The target was a BON domain-containing protein from Planctomycetota.

Target sequence: MQQSSTSQPDASFAVQADSHRNTSDRESSQETAVIKRIRFAFSTNPKVRAFSAGLQVSLEGSRIVLQGQAPSEADRQSLTALIRQAGVLGQICNHVLVG

Starting minibinder sequence: SSENKKILMEHMKEIVEIMIEAAKEAGNPEIAEFLENFEEYKNFSPEVRKNVAQFILEIIKDPKKKKKFKKLLKKIEKFEKKLENQ

Every effect was judged from a computed structure of the complex, with nothing measured in a laboratory.

The first candidate changed E to A at position 40, in the binder's third helix, and predicted affinity stayed about the same. The glutamate had formed a salt bridge with the target's R37, along with a hydrogen bond involving the backbone. Alanine lost the bridge but kept the backbone bond, which suggested that the charge pair contributed little. The starting design remained the template, the best design so far and the basis for the next candidate.

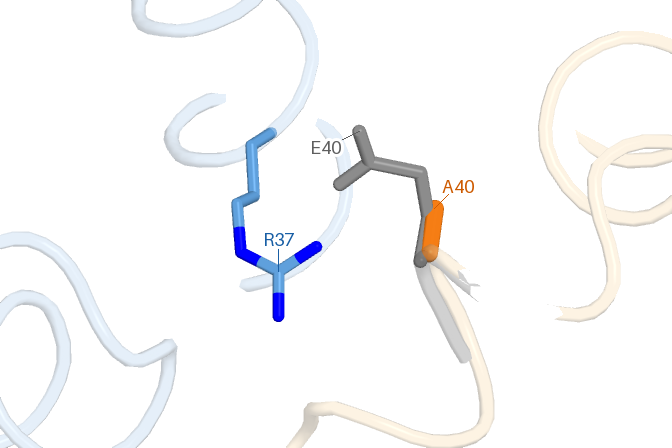
E to A at binder position 40 near the target's R37, with the old side chain in gray, the new one in orange and target residues in blue. These views use one predicted model apiece and draw its polar contacts as dashes; a bond that most other predictions lack is treated as absent in the text.

Combining E to A at position 40 with F to Y at position 55 was predicted to diminish binding. F55, in the binder's fourth helix, had rested against the target's T44 and R49. The candidate could not be placed reliably on the target, so its contacts offered no explanation. Since the alanine alone had been tolerated, suspicion fell on the tyrosine's added hydroxyl. Neither mutation was kept.

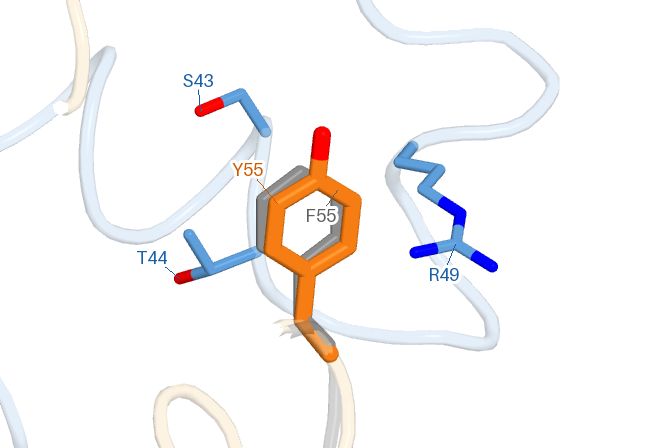
F to Y at binder position 55, beside the target's S43, T44 and R49.

Next came E to A at position 30 and F to E at position 34, both in the second helix, and predicted affinity was lower. The binder's E30 had made no lasting contact, whereas its F34 had packed against the target's R37 and F40. The new pose was uncertain. Replacing an aromatic ring with a charge beside a hydrophobic target residue was a plausible cause, although the mutations were not separated. The template stayed as it was.

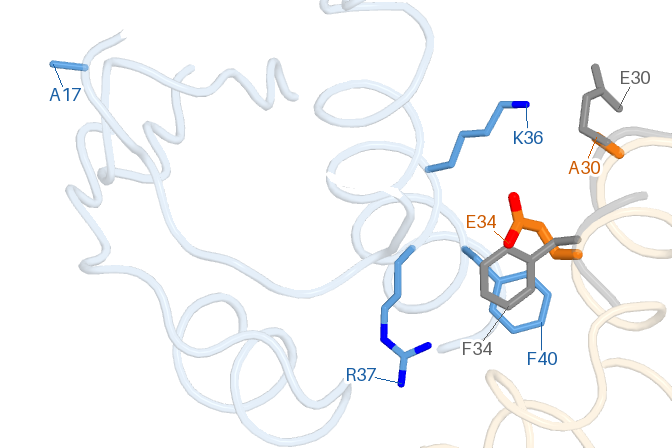
F to E at binder position 34 and E to A at position 30, with the target's A17, K36, R37 and F40.

The pairing of E to R at position 3 with I to H at position 31 was predicted to boost binding. Position 3, in the first helix, had no steady hold on the target with either residue. In the second helix, I31 had packed against the target's F40, and histidine preserved that contact while adding a hydrogen bond to the target's S43. A ring with polar nitrogens can serve both neighbours, which made histidine the likelier contributor, though this candidate did not isolate it. Both mutations entered the template.

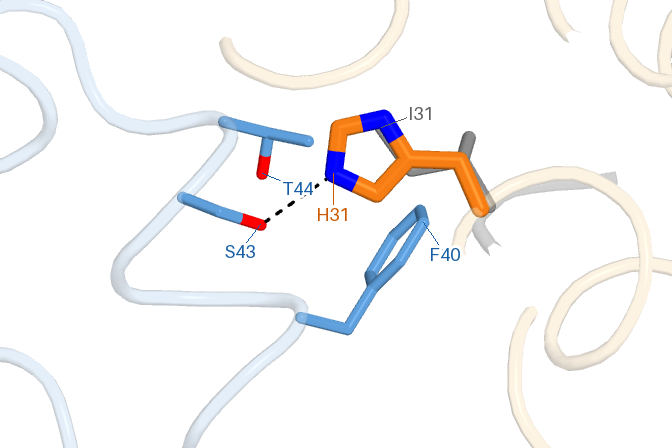
I to H at binder position 31, with the target's F40, S43 and T44.

On this new template, E to A at position 40 left predicted binding essentially unchanged. Once again the salt bridge to the target's R37 disappeared and the backbone hydrogen bond survived. Exposed salt bridges often yield little because water already solvates both partners well, and that may have applied here. The template kept its glutamate.

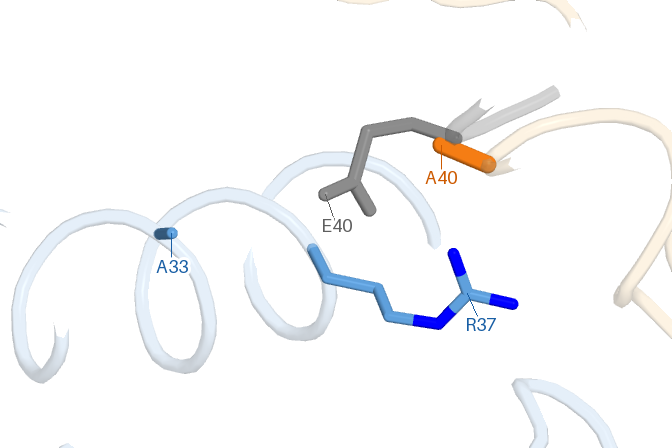
E to A at binder position 40, with the target's A33 and R37.

With E to A at position 40 and V to T at position 52 together, predicted affinity was much lower. V52, in the binder's fourth helix, had leaned on the target's F40, and no dependable pose emerged for the candidate. Threonine is shaped like valine but carries a hydroxyl in place of a methyl group. Given the alanine's neutrality on its own, polarity at a hydrophobic contact was the more probable problem. The pair was discarded.

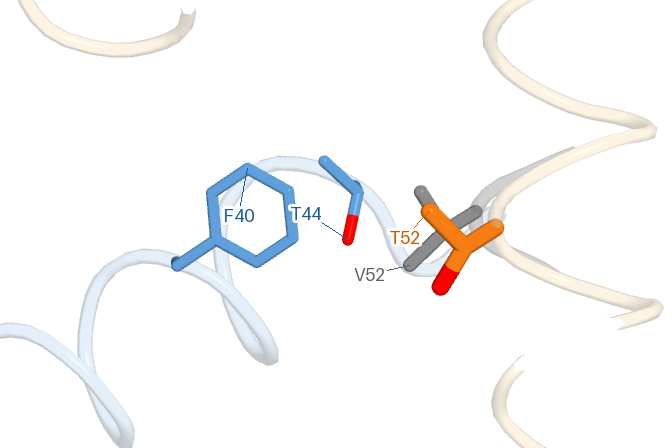
V to T at binder position 52, overlaid on the earlier design's pose, with the target's F40 and T44.

By itself, F to Y at position 55 was predicted to diminish binding. Tyrosine lay against the target's T44 and R49 just as phenylalanine had, so the contacts did not account for the loss. Its hydroxyl may have added bulk or given up water without finding a partner. Phenylalanine was retained.

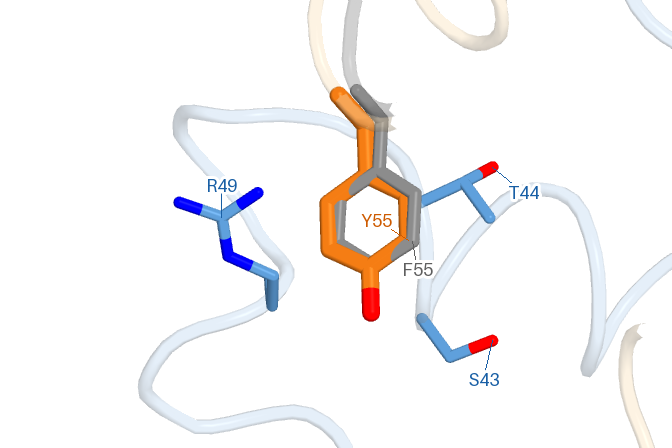
F to Y at binder position 55, with the target's S43, T44 and R49.

Predicted affinity was far lower for E to A at position 40 combined with F to W at position 55. The alanine again kept only the backbone bond to the target's R37. Tryptophan touched the target's T44 but lost R49, while the binder's V52 gained contact with T44. Taken with the tyrosine result, this suggested a site that suited phenylalanine better than larger, more polar rings. The template was unchanged.

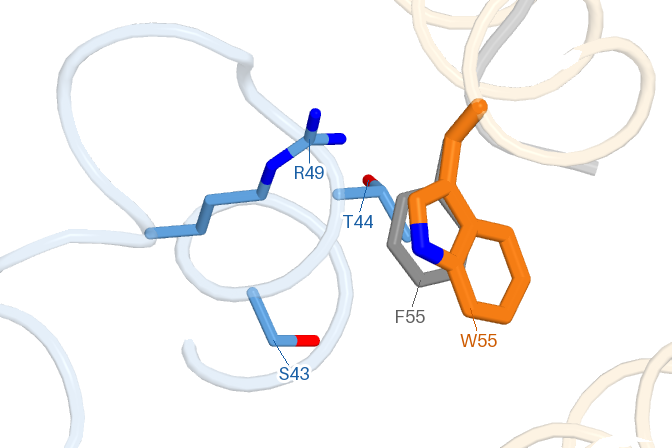
F to W at binder position 55, with the target's S43, T44 and R49.

Changing H to F at position 31 was predicted to diminish binding sharply. Phenylalanine packed against the target's F40 and T44 but could not form histidine's hydrogen bond to the target's S43. Elsewhere, the binder's V52 reached T44 and its N51 lost touch with the target's P46. Extra hydrophobic contact apparently could not replace the polar interaction, so histidine stayed.

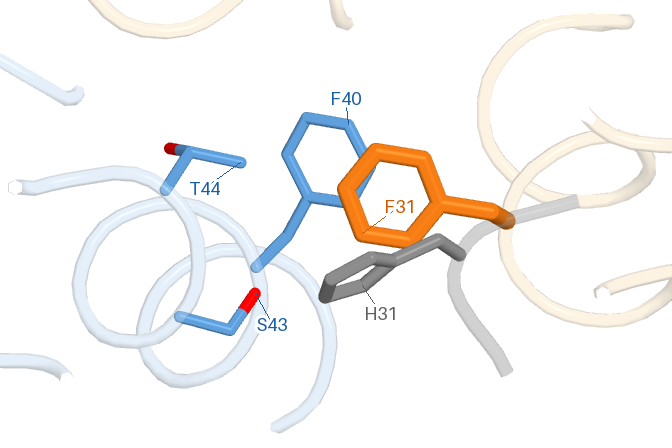
H to F at binder position 31, with the target's F40, S43 and T44.

The mutation N to G at position 43, in the third helix, made little difference to predicted affinity. Asparagine and glycine both made a backbone hydrogen bond with the target's R37. Because glycine has no side chain, the asparagine's amide had probably been doing little. The mutation was not carried forward.

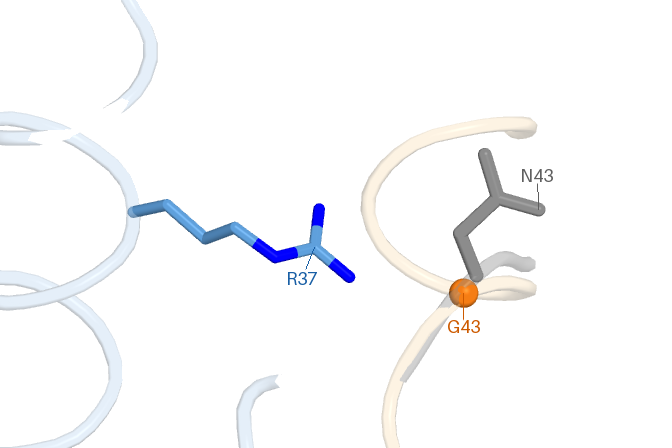
N to G at binder position 43, near the target's R37.

For E to K at position 40, predicted affinity was much lower. The binder adopted a different pose, in which lysine had no stable contact with the target, and both the salt bridge and the backbone bond to the target's R37 were gone. Removing the negative charge had been harmless, so the likelier difficulty was a positive charge directed at the arginine. Glutamate remained in the template.

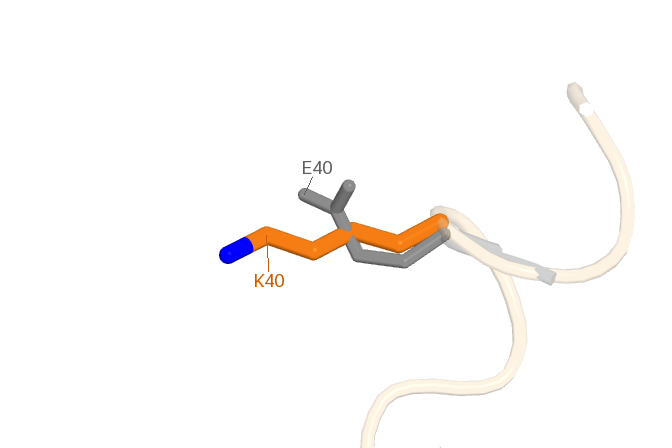
E to K at binder position 40, with the previous binder overlaid on the new pose and no target residue near enough to draw.

A change of N to S at position 43 was predicted to boost binding. Serine kept the backbone hydrogen bond with the target's R37 and added a side-chain hydrogen bond to the same residue. Its short hydroxyl seemed to engage the arginine in a way that neither asparagine nor glycine had. This candidate became the template.

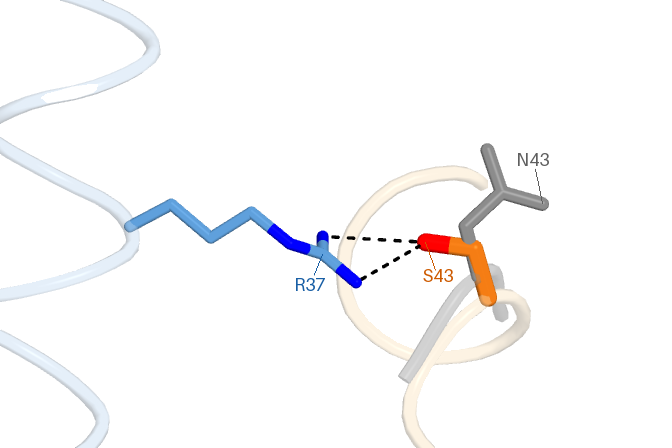
N to S at binder position 43, near the target's R37.

Replacing H with A at position 31 gave a far lower predicted affinity. Alanine still touched the target's F40, but it offered less surface and no hydrogen bond to the target's S43. Both a large and a small nonpolar replacement had now cost heavily, supporting the inference that histidine's polar contact mattered. Histidine was kept.

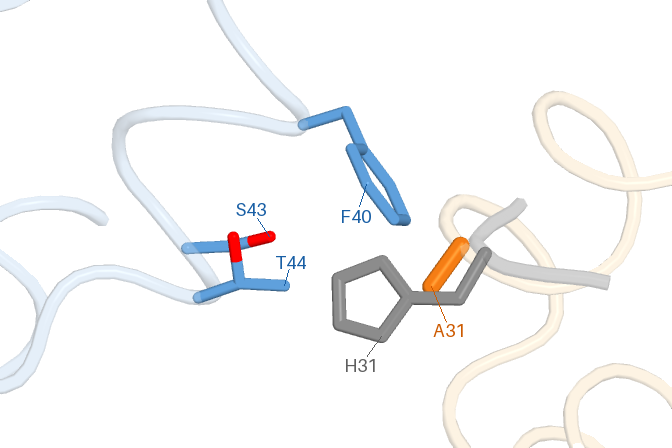
H to A at binder position 31, with the target's F40, S43 and T44.

The mutation F to Y at position 44 was predicted to diminish binding greatly. From the loop between the binder's third and fourth helices, F44 had nestled against the target's R37, F40 and A86. The tyrosine candidate had no trustworthy pose, so the cause could only be inferred: this snug site may have lacked room or a partner for a hydroxyl. The template stood.

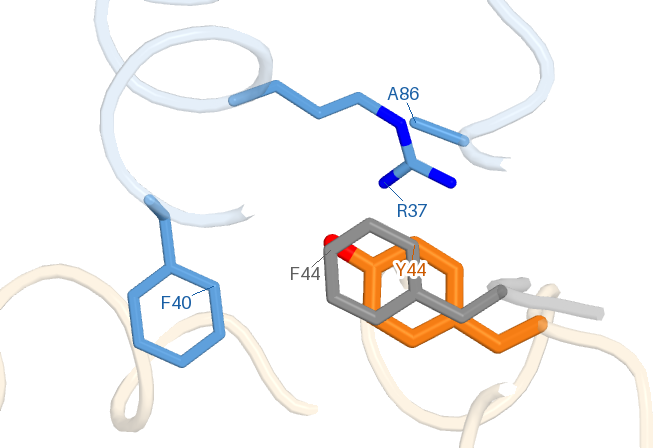
F to Y at binder position 44, overlaid on the earlier design's pose, with the target's R37, F40 and A86.

Predicted affinity was lower with S to G at position 43 and V to T at position 52. Glycine kept the backbone bond to the target's R37 but lost serine's side-chain bond. Threonine still met the target's F40, now with a more polar surface, and the binder's S45 gained packing against the target's Q85. Either mutation could have contributed to the loss, and neither was adopted.

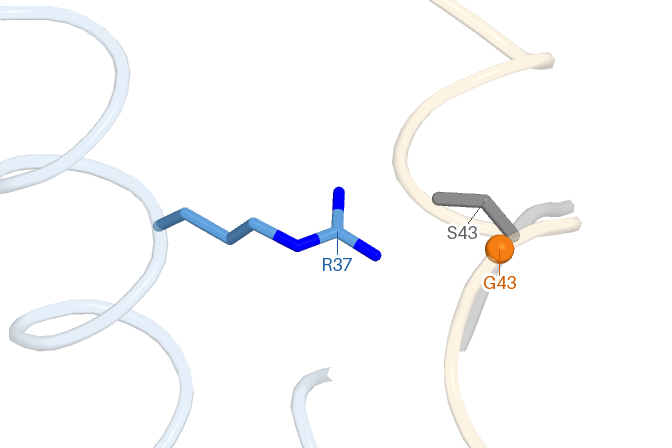
S to G at binder position 43, near the target's R37.

The change of S to K at position 43 was predicted to boost binding. Lysine gave up serine's hydrogen bonds and packed against the target's R37, despite bringing like charges close together. The binder's E40 lost its backbone bond to R37 but gained contact with the target's A33, and the binder's S45 packed against the target's Q85. Lysine's long carbon chain and these adjustments may have outweighed the repulsion, although the contacts did not settle the matter. Lysine was carried forward.

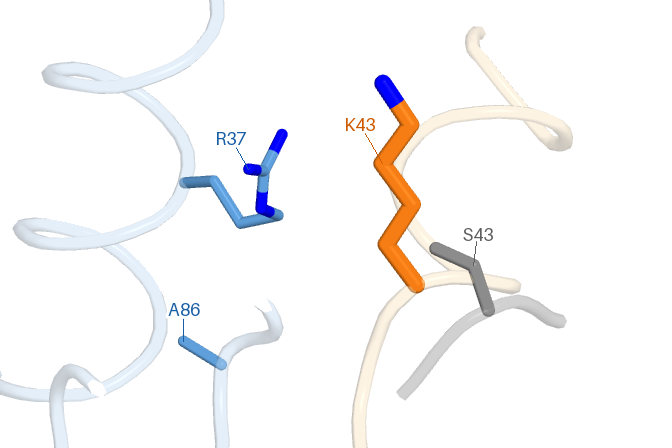
S to K at binder position 43, with the target's R37 and A86.

That candidate was the best overall, with a confidently modelled interface and a predicted affinity far higher than the starting design's. It differed from the start by E to R at position 3, I to H at position 31 and N to K at position 43.

Final minibinder sequence: SSRNKKILMEHMKEIVEIMIEAAKEAGNPEHAEFLENFEEYKKFSPEVRKNVAQFILEIIKDPKKKKKFKKLLKKIEKFEKKLENQ

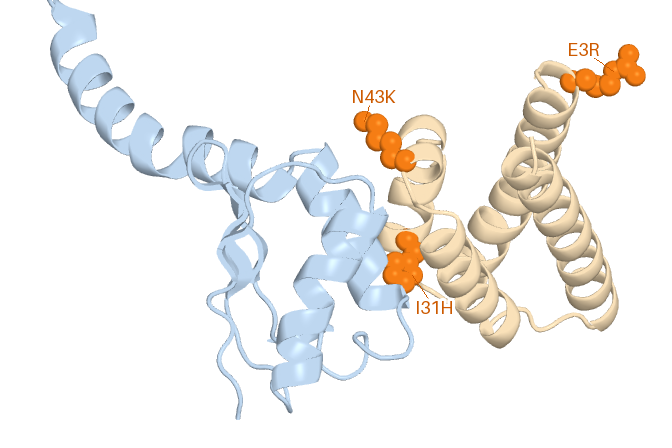
The whole final complex, with the target in pale blue, the binder in pale orange and side chains that differ from the start as orange spheres.

The predictions favored a hydrophobic cluster around the target's F40, supplied by the binder's F34, L35, F44 and V52. At its edge, they favored histidine at binder position 31, able to pack against F40 while hydrogen bonding to the target's S43, and phenylalanine at position 55, against the target's T44 and R49. Position 43 did best with a side chain that engaged the target's R37, through serine's hydrogen bond or, better still, lysine's packing. Position 40 accepted glutamate or alanine. Other modelled contacts went untested by mutation, including the binder's S45 and V48 with the target's Q85, and salt bridges from the binder's E33 and E58 to the target's K36 and R49, respectively.

The predictions argued against tyrosine at binder positions 44 and 55, phenylalanine or alanine at 31, and lysine at 40. With less certainty, because they appeared only alongside other mutations, they also disfavored glutamate at 34, threonine at 52 and tryptophan at 55.